Substitutions in a nanobody designed against a TrkA family potassium uptake protein

Target, a TrkA family potassium uptake protein from Actinomycetes: MRVSIAGAGQVGRSIARELIAGGHEVTLIERDAAAIQTDAVADAAWVRADACELASLEELGLETFDVAIAATGDDKANLVHSLLAKTEFGVPRTVARVNHPDNEWLFDHQWGVDAAVSMPRLMAALVEEAVEGQAGSTENAGW

Starting nanobody (VHH), numbered sequentially rather than by an antibody scheme: EVQLVESGGGLVQAGGSLRLSCVASGITISGHLLAWYRQPPGNERDWVATIFERILLYADSVKGRFTVSRDNAKNTLYLQMNSLEPEDTATYYCWDLMEEIWGQGTLVTVSS

Folding the sequences together gives this model.
């Protein structure tokens, strides 16, 4: 698959490395020149652009991607990018990072977000599952 | 002093029309993602319509009946509501994503 990732911070880079390891073609979109460090993900294409600017996304050819991931630290930018990717470029799948759980209500599928991922909520759920599993393993070990 | 002020609500008979206005002050709405929401009596706030640049989105319940638009020169967001039905009765709010602010709302009552 061809995947675009808006935001090349630690989250965006980590997603890029995992997807490249899975055999996907990845383009990282980053507005901040200081955040462009191509050695950090050498196998990704790096593009300096504003992910919320229609003309920049046209120039990038965003319509050619199978998946658009909005992974910036800015929930507003992630929502706007997802809206543009879906409605103006027809990207088949959009995935958005939600940085603040209080903003989850904004990430509606009707606004072009196919999946919204809250990292704090996901982490909390994984911790609860690990604690529950450890407790259950301890109890089962005592049968 | 940033605020959004809705107007144009009122009592209307089923099948009638209303045009809501949302005037912004203290900010320029040009380039902003703007939306209309409504809160029926005793219910949660529901999304109605969104406008961003040339993108216009509508809830299924209002498609073909409502039209969202804006006039950047007047710093105003509009909602034209046609073929009104009693279930359209609600307080209508405008919302600016970029500023994260709501208006105070304007009541629309549709009588059968």

All structures and binding outcomes here are predictions, and none comes from measurement.

1. For H32R/F52H/E100D, the predicted binding verdict is strongly unfavorable relative to the starting design. Binder F52 originally packs against target V80, L83 and L84, binder E100 forms a salt bridge with target K76, and binder H32 has no stable contact. The candidate cannot be placed reliably, possibly because polar histidine suits that hydrophobic patch poorly and the shorter aspartate strains the salt bridge.

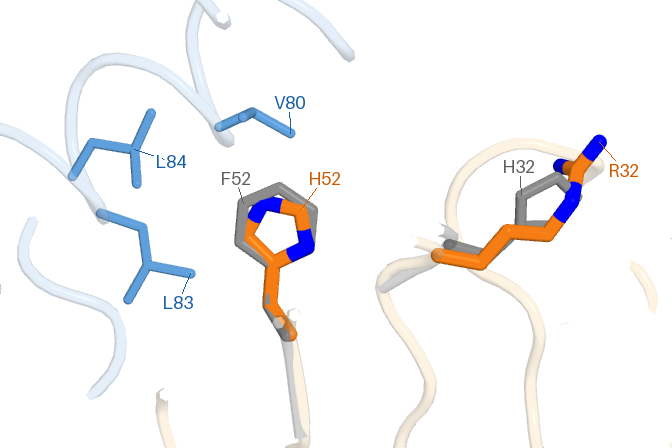
F52H and H32R overlaid on the earlier pose, with old side chains gray, new ones orange and target V80, L83 and L84 blue. Each close-up shows one of several predicted models, with close polar atoms joined by dashes; only those that persist from model to model count as bonds in the text.

2. On a quick assessment, R54A/L57I seems to hurt predicted binding. Both CDR2 residues start out peripheral, R54 grazing target L54 and L57 grazing target L83, T87, Q110 and W111. Such light contacts do not explain why the candidate lacks a dependable pose.

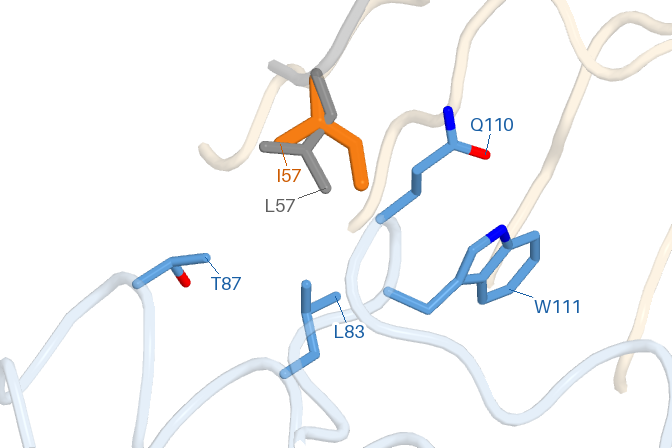
L57I beside target L83, T87, Q110 and W111.

3. The call for A59L/L97R is that predicted binding is sharply down. In the starting binder, L97 of CDR3 rests on target L79 and L106, while A59 only brushes target Q110. No convincing complex emerges, plausibly because arginine brings a charge against the target leucines.

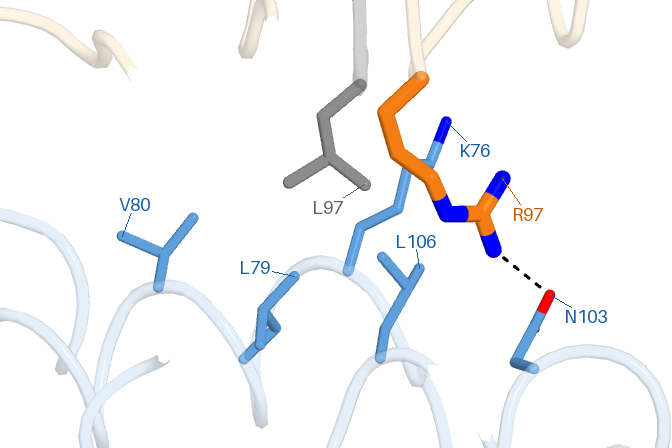
L97R with target K76, L79, V80, N103 and L106.

4. For R54K/L57W/L97F, the computed verdict is strongly unfavorable. Aromatic rings replace the binder leucines near target L83 and L79, and lysine keeps the positive charge at binder position 54. The pose becomes uncertain, so the contacts cannot show which substitution is responsible.

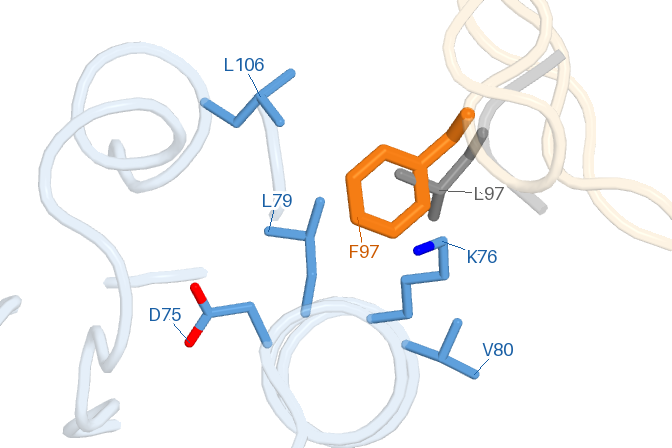
L97F with target D75, K76, L79, V80 and L106.

5. T50I/I55V/E100F seems to hurt modelled binding severely. The new side chains can form neither the hydrogen bond from binder T50 to target W111 nor the salt bridge to target K76. Valine also shortens binder I55, which lies against target L83, T87 and E88. Any of these changes may contribute to the unresolved pose.

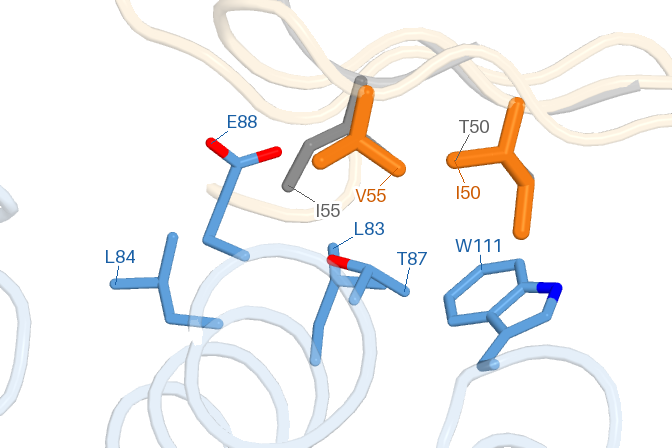
I55V and T50I overlaid on the earlier pose, near target L83, T87, E88 and W111.

6. With L33M/F52G, predicted binding is far down. Methionine replaces CDR1 L33 against target W111, and glycine removes the CDR2 ring covering target V80, L83 and L84. Losing that hydrophobic cover is a plausible reason why the candidate finds no settled position.

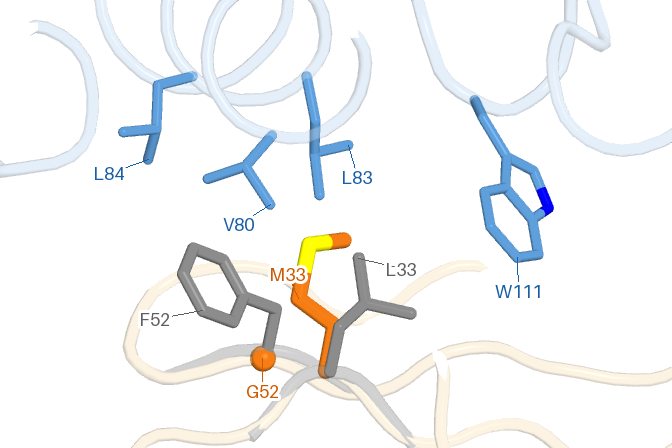
F52G and L33M overlaid on the earlier pose, near target V80, L83, L84 and W111.

7. Looking at T50D/I55K, the predicted verdict is strongly unfavorable. Both substitutions introduce charge where CDR2 meets largely nonpolar side chains, at target W111 and L83 respectively. Lysine could in principle pair with target E88, but no reliable pose results, suggesting that the cost of burying charge dominates.

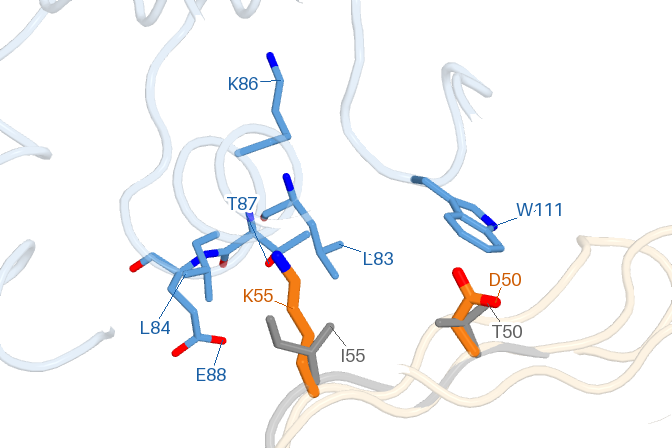
I55K and T50D overlaid on the earlier pose, near target L83, K86, E88 and W111.

8. L33I/A35G/E100D appears to hurt computed binding greatly, and the starting design remains the best so far. Binder L33 and A35 both contact target W111. Reshaping one and trimming the other may loosen that fit, while aspartate shortens the reach toward target K76. The modelled complex is too uncertain to confirm this.

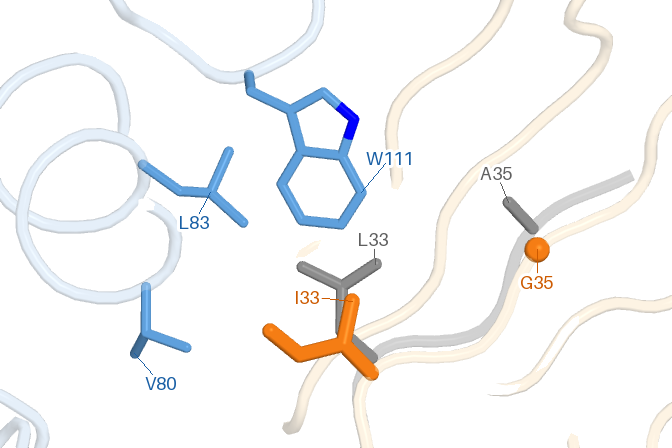
L33I and A35G with target V80, L83 and W111.

9. The call for I55N/L57F/L97F is that predicted binding is sharply up, and all three substitutions are carried forward. Binder F97 keeps the leucine's contacts with target L79 and L106 and extends to D75, K76 and N103. Binder F57 sits on target V80, L83 and L84, whereas its predecessor only skimmed the surface. Binder N55 leaves target L83, T87 and E88 to lie against L84 and hydrogen-bond to the C52 backbone. The pose shifts, and framework Y37 and W47 gain hydrogen bonds to target W111 and Q110, respectively. Meanwhile binder F52 parts from target L83, and target K76 loses its hydrogen bond to binder M98 and its packing with binder E100. L97F also occurs in candidate 4, so its value seems to depend on the accompanying residues.

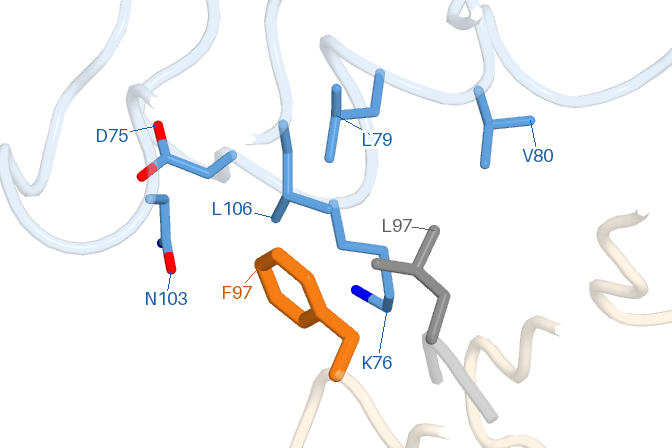
L97F among target D75, K76, L79, V80, N103 and L106.

10. For T50I/A59L, the predicted verdict is favorable, making this the best design so far. In the shifted pose binder T50 touches target W111 without hydrogen-bonding to it, so isoleucine may offer a better nonpolar match without the cost it could carry in candidate 5. Binder L59 newly grazes target Q110, which also gains packing from binder D46 and a hydrogen bond from binder W47 to its backbone. Binder A35 and Y37 lose contact with target W111 and W105, respectively, and binder E53 nears the like-charged target D50. Neither substitution can be credited alone.

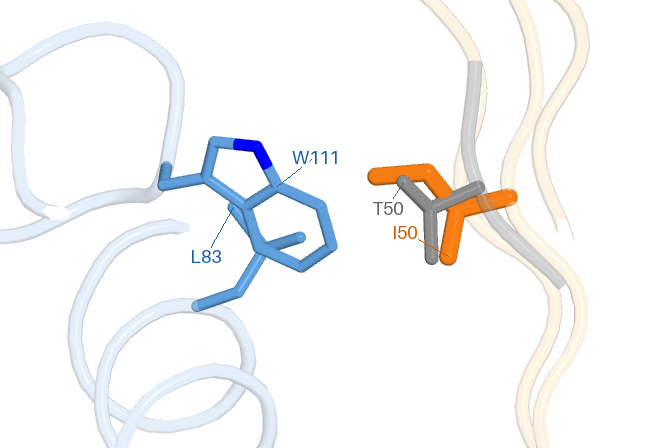
T50I beside target L83 and W111.

11. L34Q/F52H/F97L seems to hurt predicted binding. Leucine at binder position 97 retains only target K76 from the ring's broad footprint, and binder H52 keeps target K76 and V80 but loses C52. The hydrogen bond from binder W47 to the target Q110 backbone also disappears. Binder position 34 has no stable target contact before or after, so any effect there is probably indirect.

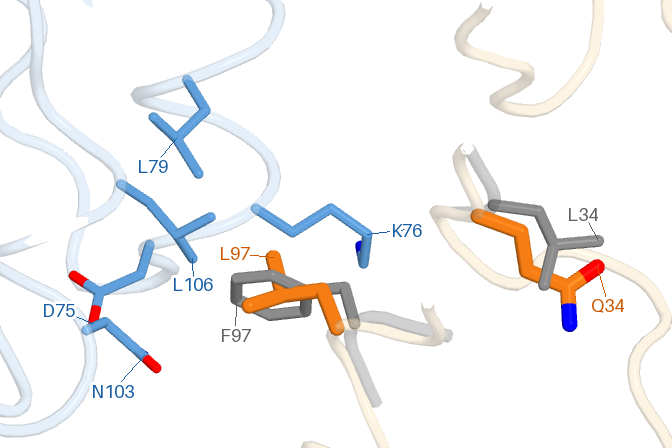
F97L and L34Q with target D75, K76, L79, N103 and L106.

12. With L59A/F97L, computed binding is steeply down. Both substitutions restore starting residues. Binder L97 reaches target K76 and L106 but gives up D75, L79 and N103, while binder A59 loses only a glancing contact with target Q110. Together with candidate 11, this suggests that phenylalanine fills the site better than leucine in this pose, although the contacts do not explain the larger drop here.

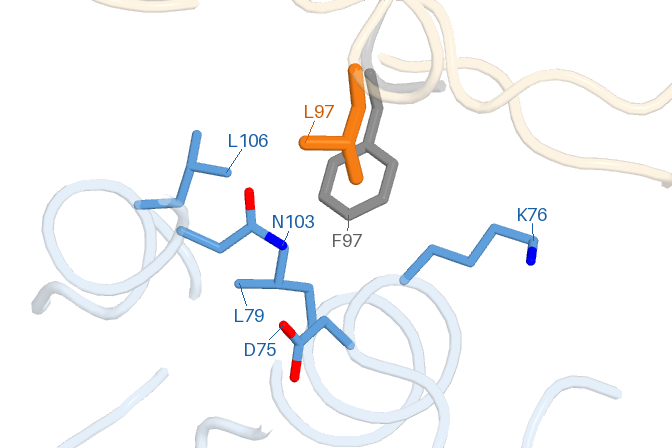
F97L among target D75, K76, L79, N103 and L106.

13. Looking at R54Y/F57N/F97E, the predicted verdict is strongly unfavorable. The candidate removes a salt bridge between binder R54 and target E53, replaces the ring on target V80, L83 and L84 with a small amide, and brings a negative charge toward target D75 and L79. No trustworthy pose remains, consistent with lost hydrophobic packing and poorer charge pairing.

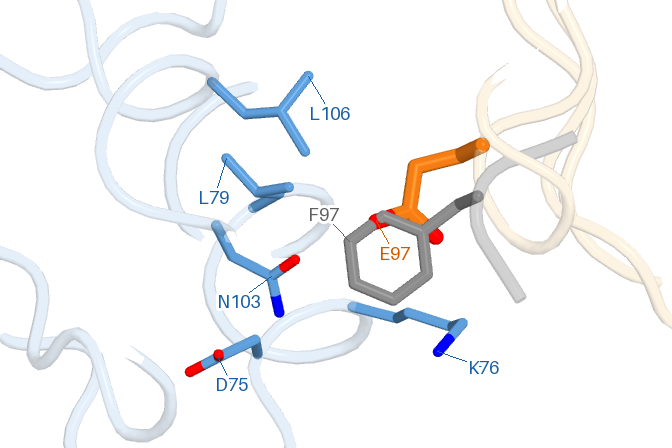
F97E with target D75, K76, L79, N103 and L106.

14. F52Y/E100N seems to help predicted binding, and both substitutions join the best design so far. Binder Y52 preserves the ring's contacts with target C52, K76 and V80. Binder position 100, already without its salt bridge, trades a faint contact with target N103 for one with W105, and binder D46 stops packing against target Q110. These contacts do not account for the gain.

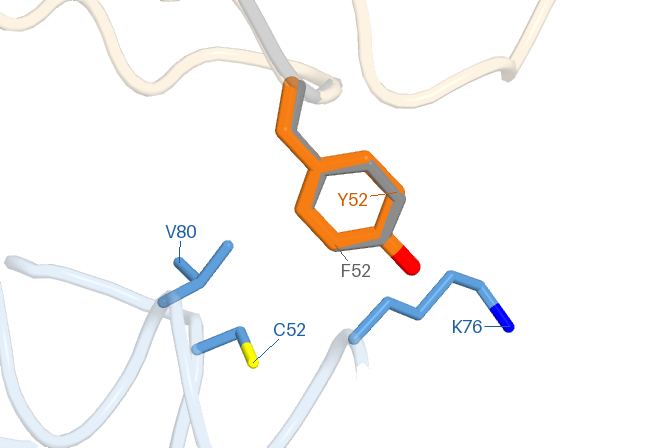
F52Y beside target C52, K76 and V80.

15. The call for Y52F/F57S is that predicted binding is far down. Serine removes the binder ring lying across target V80, L83 and L84, and the candidate has no well-defined pose. Because binder F52 is accommodated in candidates 9 and 10, F57S is the likelier cause, in keeping with the polar replacement at position 57 in candidate 13.

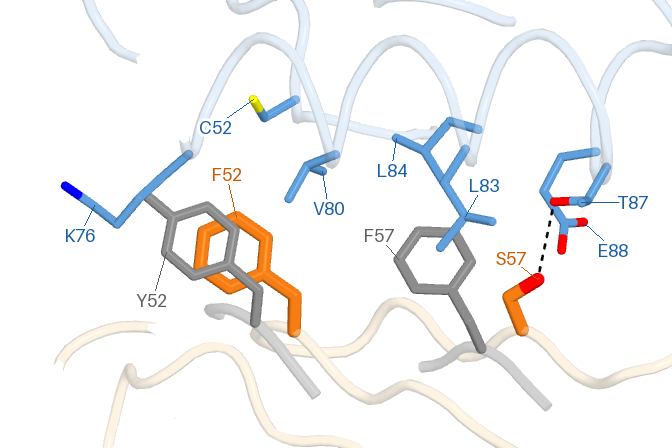
Y52F and F57S with target C52, K76, V80, L83 and L84.

The best design overall is candidate 14, which carries T50I/F52Y/I55N/L57F/A59L/L97F/E100N. Its interface is modelled with confidence, and it is predicted to bind far better than the starting design.

Final sequence: EVQLVESGGGLVQAGGSLRLSCVASGITISGHLLAWYRQPPGNERDWVAIIYERNLFYLDSVKGRFTVSRDNAKNTLYLQMNSLEPEDTATYYCWDFMENIWGQGTLVTVSS

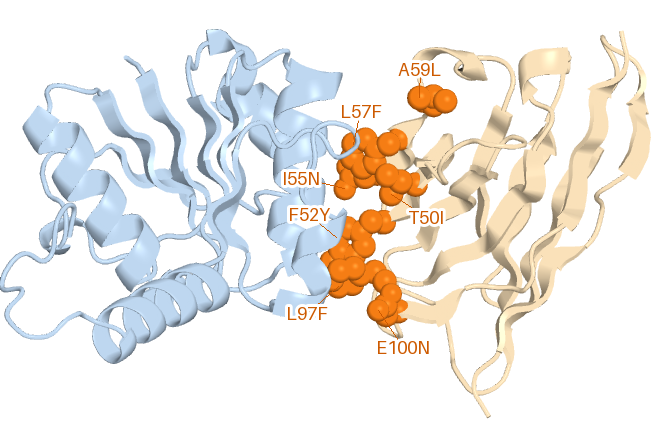
The whole final complex, with the target pale blue, the binder pale orange and side chains that differ from the start as orange spheres.

The predictions favor a binder that covers this target's hydrophobic helical surface with aromatic side chains. Binder F57 lies on target V80, L83 and L84, binder F97 fills the site around target L79 and L106, and tyrosine or phenylalanine at binder position 52 covers target C52, K76 and V80. Nonpolar binder residues L33, W47, I50 and W95 surround target W111, while binder W95 and W102 meet target W105. Polar groups are favored where they have partners, as in the hydrogen bonds from binder N55 to the target C52 backbone, binder Y37 to target W111 and binder W47 to the target Q110 backbone. The original salt bridge from binder position 100 appears dispensable in the final pose.

The predictions disfavor candidates with charge at binder positions 50, 55 or 97, histidine or glycine at 52, small polar residues at 57, or a return to leucine at 97. These preferences are inferred from combined substitutions and depend on context: T50I and L97F each occur in both a poorer and a better candidate, so a side chain is best judged together with its neighbors and the pose they support.